Antibody Fv substitutions against a YozE SAM-like domain-containing protein

The starting design was an antibody Fv that sat on a largely helical face of a YozE SAM-like domain-containing protein. These structures and outcomes all came from computational prediction, and none was tested experimentally.

Target sequence: MLIPSNATSIPWTFKSWITNFKEVDLPIGDLARDIINDSNFPKDDTFGIIHEYICYKTTSSEVIETFVTTWNFYLATK

Starting Fv: VH: EVQLVESGGGLVQPGGSLRLSCAASGFTDDDNLMHWVRQAPGKGLEWVAVIHFAIDLKAYADSVKGRFTISADTSKNTAYLQMNSLRAEDTAVYYCARDRMKRYDRHEYWGQGTLVTVSS VL: DIQMTQSPSSLSASVGDRVTITCRASQDVGFFIAWYQQKPGKAPKLLIYSATSLASGVPSRFSGSGSGTDFTLTISSLQPEDFATYYCQQAFMGPLTFGQGTKVEIK

In silico complex, binder last:
Amino acid sequence: MLIPSNATSIPWTFKSWITNFKEVDLPIGDLARDIINDSNFPKDDTFGIIHEYICYKTTSSEVIETFVTTWNFYLATK
Amino acid sequence: EVQLVESGGGLVQPGGSLRLSCAASGFTDDDNLMHWVRQAPGKGLEWVAVIHFAIDLKAYADSVKGRFTISADTSKNTAYLQMNSLRAEDTAVYYCARDRMKRYDRHEYWGQGTLVTVSS
Amino acid sequence: DIQMTQSPSSLSASVGDRVTITCRASQDVGFFIAWYQQKPGKAPKLLIYSATSLASGVPSRFSGSGSGTDFTLTISSLQPEDFATYYCQQAFMGPLTFGQGTKVEIK
């Protein structure tokens, strides 16, 4: 884990957590960079809200699958 | 050729420990997930754990949390499952399986399994 | 946890029959369903991913359908080598649960 989940006074969210992967040359990194560059990305830390948003932004099953897999790793950090 | 080979299974008493290995060969990229899936004799498949080889991301089934630890040595292209505090219900064939995140040519590969028997 | 319920638990069919196996998720899993075939003493083999996509090297007689909570694996013309147990698995939310399995016996 690049940053401990208990390191700050601000609770970790999916959006803040994923930024730790912005330098990774893998699909999780592609996702991180897309989220960082999207000023409209939801602030709510809710799977349903983020999933609906990503499905609105793209029809790519590969992007949606990357998000779902990454979210499951994020949940394992809590 | 892509291959996954499990090893490290055997007979162990309750409360004991074993370490399973899953050696991967023939893979040409770093984007892989390695899963452990187990199957008790005469029963169905049960997902156990997953690790992302290239980064330190892991997840576990509730039935093994706190007792099992998944890890990887990327220099050896090998995943491990450290199993502690073993119970009779952990008796199973343990398979490793590999897939990829976000690929156009989705592939999934399985090893042939290694048997773990927990019995007094 | 998302429970996956398969039906039937077993079936017998003749070579050439159309075989249908169903899988129901306890909650909406979108298209994140895989189907596996397992022969006795062997590791599972991926047949279908993303609910409908045929895995590489899998015969075209296998197909998947459904979305949300109700999914179906179909073998359009059963062959002798299709004697096996079939599992569905959801890959939507961890833990990545499997169905109980469906044993297909050839008459």

Numbering is sequential along each chain, and residues without a VH or VL label belong to the target. VH Leu33, Val50, His52 and Leu57 gathered around Phe73, while VH Asp31 and Ile55 covered the stretch from Phe21 to Ile28. VL Phe31, Phe32 and Phe92 lay along the helix carrying Ile64 and Val68. The VL backbone hydrogen-bonded to Asn72, and VH Arg106 formed a salt bridge with Glu65.

The first mutant was VL p.Phe31Tyr + p.Met93Gln. VL Phe31 had rested on Ser61 and Ile64, and VL Met93 on Phe47. The pair was expected to enhance affinity and became the current lead. Both new, more polar residues only grazed the target, and the VH Arg106 salt bridge disappeared. However, VH Met101 now contacted Ile28 and Thr70 and made a backbone hydrogen bond to Thr69, so the benefit may have come from a shift in seating.

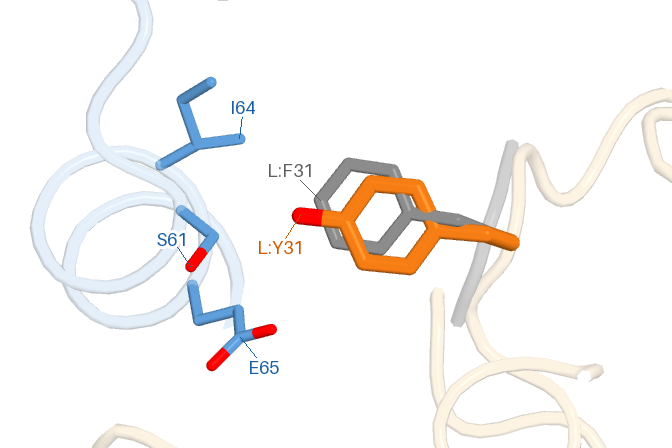
VL p.Phe31Tyr beside Ser61, Ile64 and Glu65, with the old side chain gray, the new one orange and target residues blue. Throughout, dashed lines are the polar contacts of just the one model drawn; the text counts only contacts that most of the models share.

VH p.Asp31Ile + p.Leu57Trp + p.Ala59Phe came next. VH Asp31 had touched Leu26 and Pro27, VH Leu57 had nestled against Trp17, Phe21 and Phe73, and VH Ala59 had brushed Phe73 and Ala76. The result was a large predicted loss, with no reliable binding mode. Two added rings may have crowded the area around Phe73.

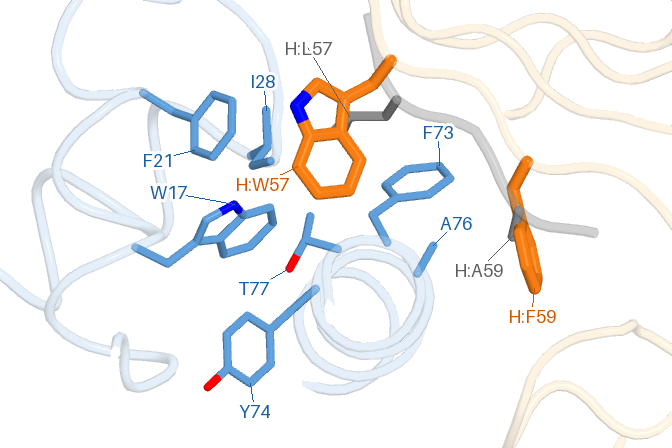
VH p.Leu57Trp + p.Ala59Phe near Trp17, Phe21, Phe73 and Ala76.

In VH p.Leu57Tyr + p.Arg103Phe + VL p.Ser50Lys, the same leucine was replaced along with two residues that had skimmed Glu65. By the model, this mutant was far less likely to bind. It could not be placed confidently, leaving no contacts to show which substitution mattered.

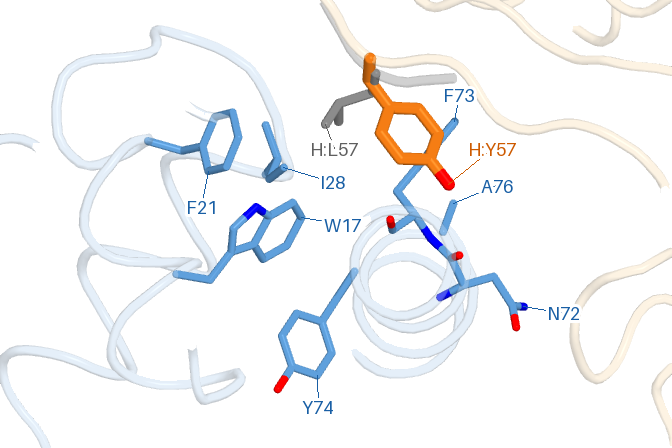
VH p.Leu57Tyr, overlaid on the lead's pose, near Trp17, Phe21 and Phe73.

Before VH p.Ala54Arg + p.Ile55Leu + p.Lys102Thr, VH Ala54 had grazed Leu26, VH Ile55 had leaned on Phe21 and Ile28, and VH Lys102 had salt-bridged Glu62. A predicted gain made this the current lead. VH Leu55 lay against Val24 and Leu26, VH Thr102 gave up the salt bridge, and VH Arg54 found no stable partner. Leucine's different branching may have suited that hydrophobic loop, although its effect was not isolated.

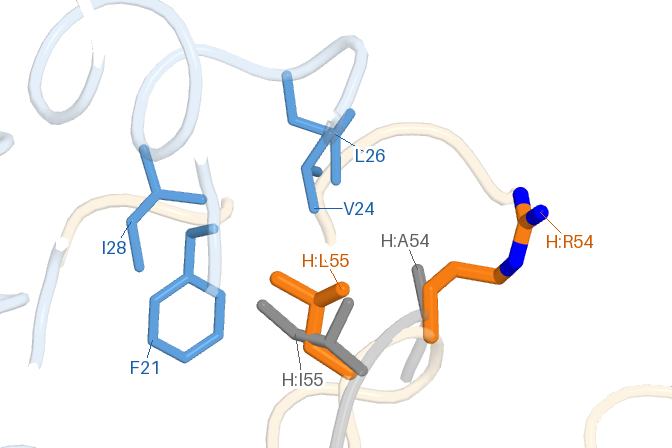
VH p.Ile55Leu + p.Ala54Arg with Phe21, Val24, Leu26 and Ile28.

VH p.Phe53Pro + p.Asp56Gly + p.Lys58Thr altered two residues with no persistent contact and a lysine that had skimmed Phe73 and Ala76. This mutant was more likely to bind, by the model, and took over as the current lead. The new residues made little contact themselves, but VH Leu55 now reached Ile28 too. Proline restricts a backbone and glycine permits unusual turns, so they plausibly helped CDR-H2 present its leucines.

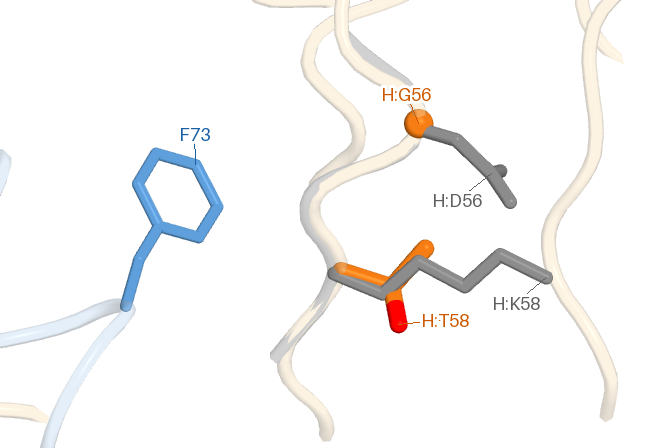
VH p.Lys58Thr + p.Asp56Gly near Phe73.

The next combination was VH p.His52Thr + VL p.Phe32Lys + p.Ala91Trp. VL Phe32 had covered Glu65 and Val68, while VH His52 had lightly met Leu26 and Phe73, and VL Ala91 had brushed Val68 and Asn72. It was expected to reduce affinity sharply, and no dependable pose emerged. Lysine could in principle pair with Glu65, but would probably cover Val68 less well than a ring.

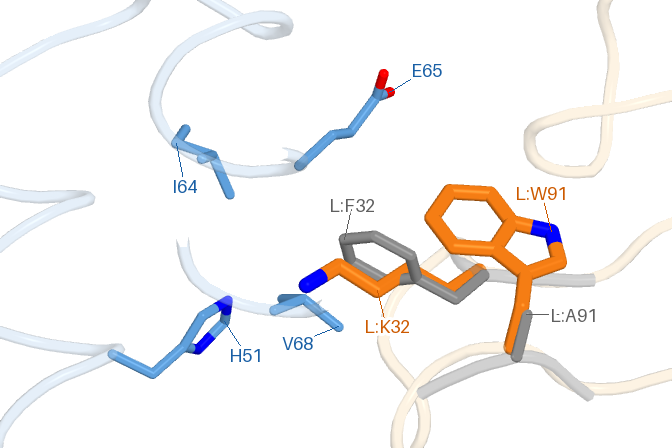
VL p.Phe32Lys + p.Ala91Trp, overlaid on the lead's pose, near His51, Ile64, Glu65 and Val68.

VH p.Asp29Leu + p.Tyr104Ala replaced an aspartate with no lasting contact and a tyrosine lying on Thr69 and Asn72. A large predicted loss followed. Neither new residue engaged the target, and VH Met101 lost Ile28 and Thr69, hydrogen bond included. The tyrosine had probably helped brace CDR-H3.

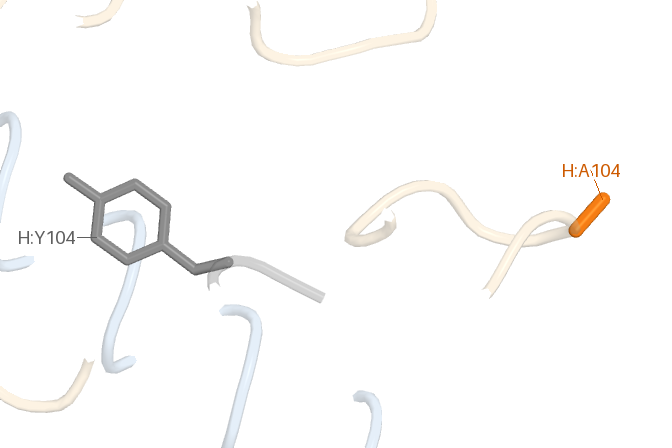
VH p.Tyr104Ala, with the earlier binder overlaid on the mutant's pose and no target residue near enough to draw.

VH p.Arg54Phe + p.Leu57Thr involved the arginine, by now resting on Leu26, and the leucine, now against Ile3, Phe21 and Phe73. The model rated it much less likely to bind and settled on no clear pose. Threonine may have been too short and polar for that hydrophobic cluster.

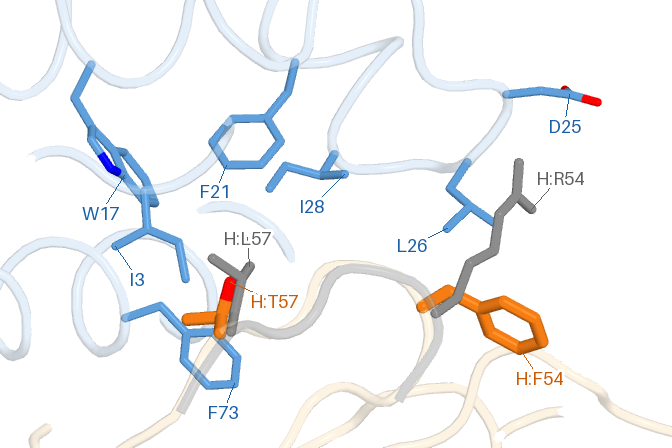
VH p.Leu57Thr + p.Arg54Phe, overlaid on the lead's pose, near Ile3, Phe21, Leu26 and Phe73.

With VH p.Leu33Tyr + p.Arg54Met, the old residues had contacted Phe73 and Leu26, respectively. Affinity was expected to fall steeply. VH Tyr33 kept Phe73 and added Thr69, but VH Met54 left Leu26, and VH Met101 lost Ile28 and Thr69. A ring at VH position 33 may have displaced CDR-H3.

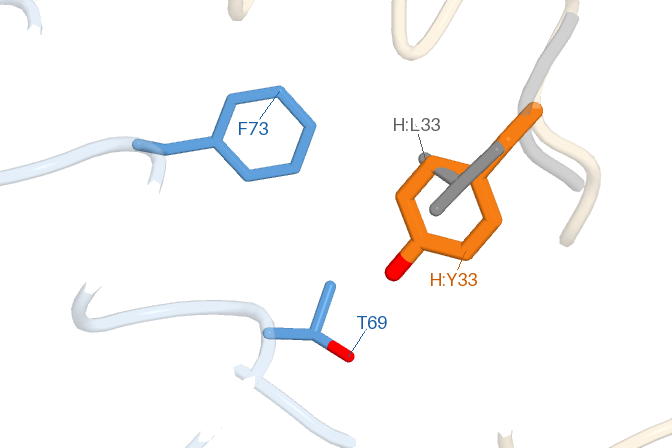
VH p.Leu33Tyr beside Thr69 and Phe73.

VH p.Asp31Phe + p.Leu57Tyr put aromatics in place of the aspartate on Leu26 and the leucine on Ile3, Phe21 and Phe73. This was a large predicted loss, without a trustworthy pose. Excess bulk at either site was a possible cause.

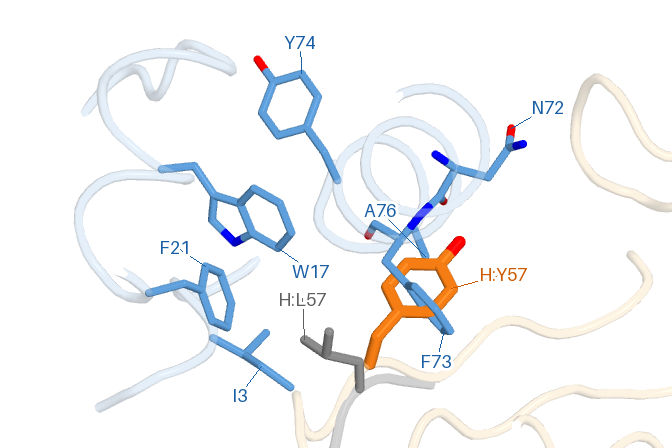
VH p.Leu57Tyr, overlaid on the lead's pose, near Ile3, Trp17, Phe21 and Phe73.

In VH p.Asp30Asn + p.Leu33His + p.Arg54Asn, the original residues had grazed Leu26, pressed on Phe73 and rested on Leu26, respectively. The mutant was far less likely to bind, by the model. VH Asn30 and His33 kept similar contacts, but VH Asn54 disengaged, VH Leu55 lost Ile28, and VH Met101 lost Thr69. This again suggested a ring at VH position 33 disturbing its neighbors, though both such mutants also lacked VH Arg54.

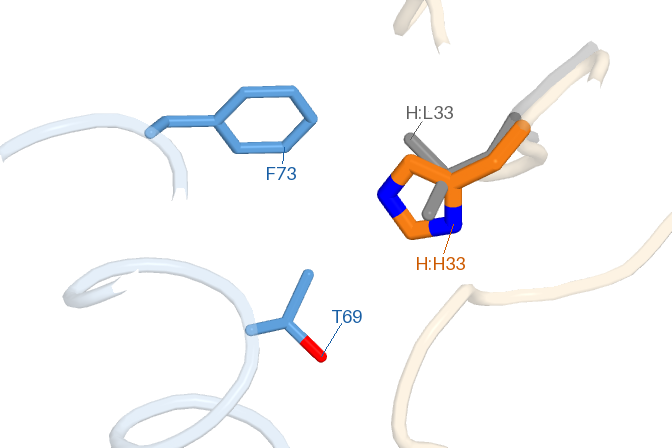
VH p.Leu33His beside Thr69 and Phe73.

VH p.Ala59Trp + VL p.Phe32Tyr + p.Ala91Trp enlarged the alanine near Phe73 and Ala76, the ring on Glu65 and Val68, and the alanine near Val68 and Asn72. It was expected to reduce affinity. VH Trp59 gained Asn72 and Phe73, and VH Tyr104 hydrogen-bonded to Asn72. However, VL Tyr32 kept only Val68, VL Trp91 hardly engaged, VL Phe92 lost His51 and Val68, and VH Asp105 approached the like-charged Glu65. Those costs apparently outweighed the additions.

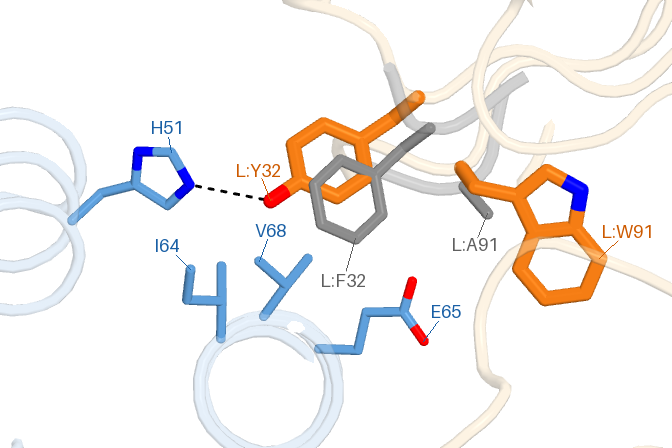
VL p.Phe32Tyr + p.Ala91Trp near His51, Ile64, Glu65 and Val68.

Next, VH p.Asp31Gln + p.Leu57Phe + VL p.Phe32Asn changed the residues on Leu26, on the Phe21 and Phe73 cluster, and on Glu65 and Val68. The predicted loss was large, and the pose was unresolved. Even a purely hydrophobic ring may have fitted VH position 57 poorly, but removing the VL ring could equally have been responsible.

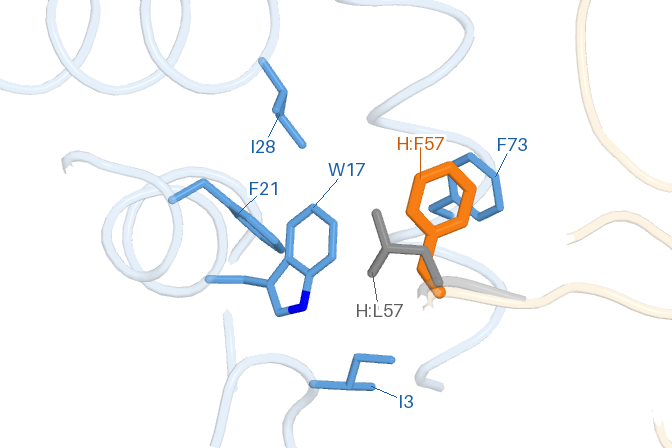
VH p.Leu57Phe, overlaid on the lead's pose, near Ile3, Trp17, Phe21 and Phe73.

VH p.His52Ile + p.Leu57Gln + VL p.Phe32Tyr altered the same leucine and phenylalanine, plus the histidine skimming Leu26 and Phe73. Binding was much less likely, by the model, with no convincing placement. Glutamine would have put a polar amide among hydrophobic side chains, a plausible penalty.

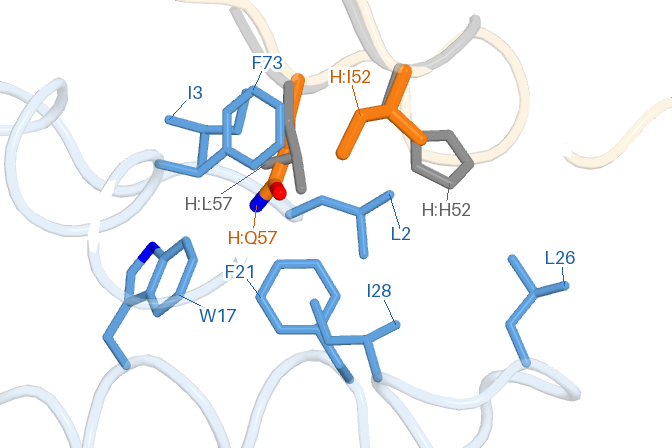
VH p.Leu57Gln + p.His52Ile, overlaid on the lead's pose, near Ile3, Phe21, Leu26 and Phe73.

Before VH p.Leu55Pro + VL p.Phe92Leu + p.Gly94Pro, VH Leu55 had covered Val24, Leu26 and Ile28, and VL Phe92 had spanned Phe47, His51 and Val68. VL Phe92 and Gly94 had both made backbone hydrogen bonds to Asn72. The set was expected to reduce affinity greatly. VH Pro55 reached only Phe21, and VL Leu92 kept just Phe47 and its hydrogen bond. VL Pro94, lacking a backbone NH, merely rested on Asn72. Any of these could have contributed.

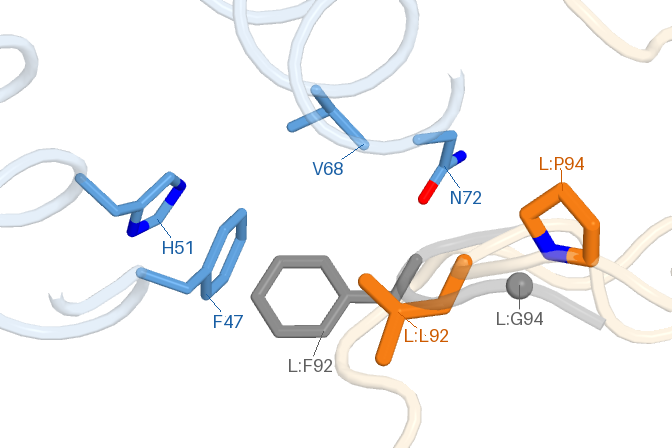
VL p.Phe92Leu + p.Gly94Pro with Phe47, His51, Val68 and Asn72.

VL p.Phe32Trp + p.Ala91Pro + p.Phe92Ser replaced the ring on Glu65 and Val68, the alanine near Asn72, and the ring spanning Phe47, His51 and Val68. The model gave a large predicted loss. VL Trp32 added Ile64 and a hydrogen bond to His51, the VL Pro91 and Ser92 backbones bonded to Asn72, and VL Gln93 met Phe47. These evidently did not compensate, perhaps because serine left the old ring's space unfilled.

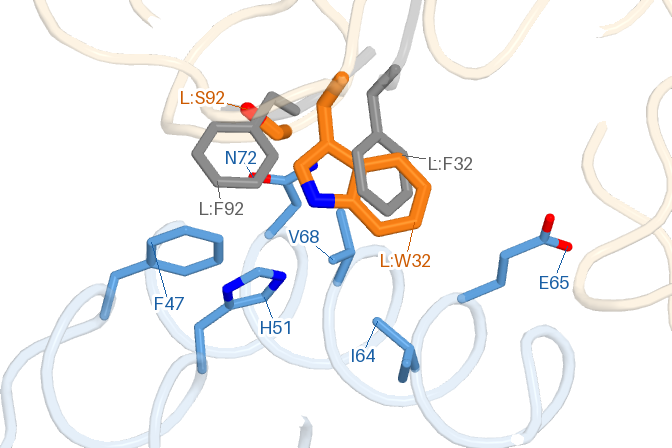
VL p.Phe32Trp + p.Phe92Ser with Phe47, His51, Ile64, Glu65, Val68 and Asn72.

The best design overall carried VH p.Phe53Pro + p.Ala54Arg + p.Ile55Leu + p.Asp56Gly + p.Lys58Thr + p.Lys102Thr and VL p.Phe31Tyr + p.Met93Gln. It was far more likely to bind than the start, by the model, although confidence in its interface was only moderate.

Final Fv: VH: EVQLVESGGGLVQPGGSLRLSCAASGFTDDDNLMHWVRQAPGKGLEWVAVIHPRLGLTAYADSVKGRFTISADTSKNTAYLQMNSLRAEDTAVYYCARDRMTRYDRHEYWGQGTLVTVSS VL: DIQMTQSPSSLSASVGDRVTITCRASQDVGYFIAWYQQKPGKAPKLLIYSATSLASGVPSRFSGSGSGTDFTLTISSLQPEDFATYYCQQAFQGPLTFGQGTKVEIK

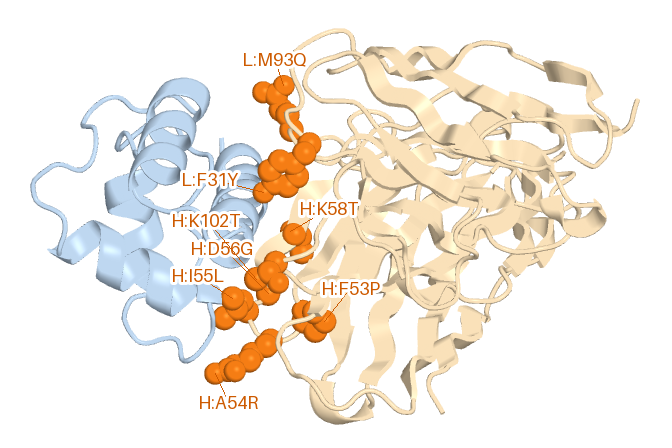
The whole final complex, with the target pale blue, the binder pale orange and substituted side chains as orange spheres.

Because substitutions always came in groups, the preferences at single positions remained inferences. The predictions favored leucines at VH 33, 55 and 57 for the hydrophobic surface around Phe21, Leu26, Ile28 and Phe73, with VH Arg54 against Leu26. They favored VH Met101 and Tyr104 on Thr69, phenylalanines at VL 32 and 92 over Val68, and VL Gly94 with its backbone bond to Asn72. The salt bridges to Glu62 and Glu65 appeared dispensable. They disfavored aromatic or polar replacements for VH Leu57, rings at VH 33, smaller side chains at VH 104 or VL 92, and new contacts gained at the expense of existing hydrophobic packing.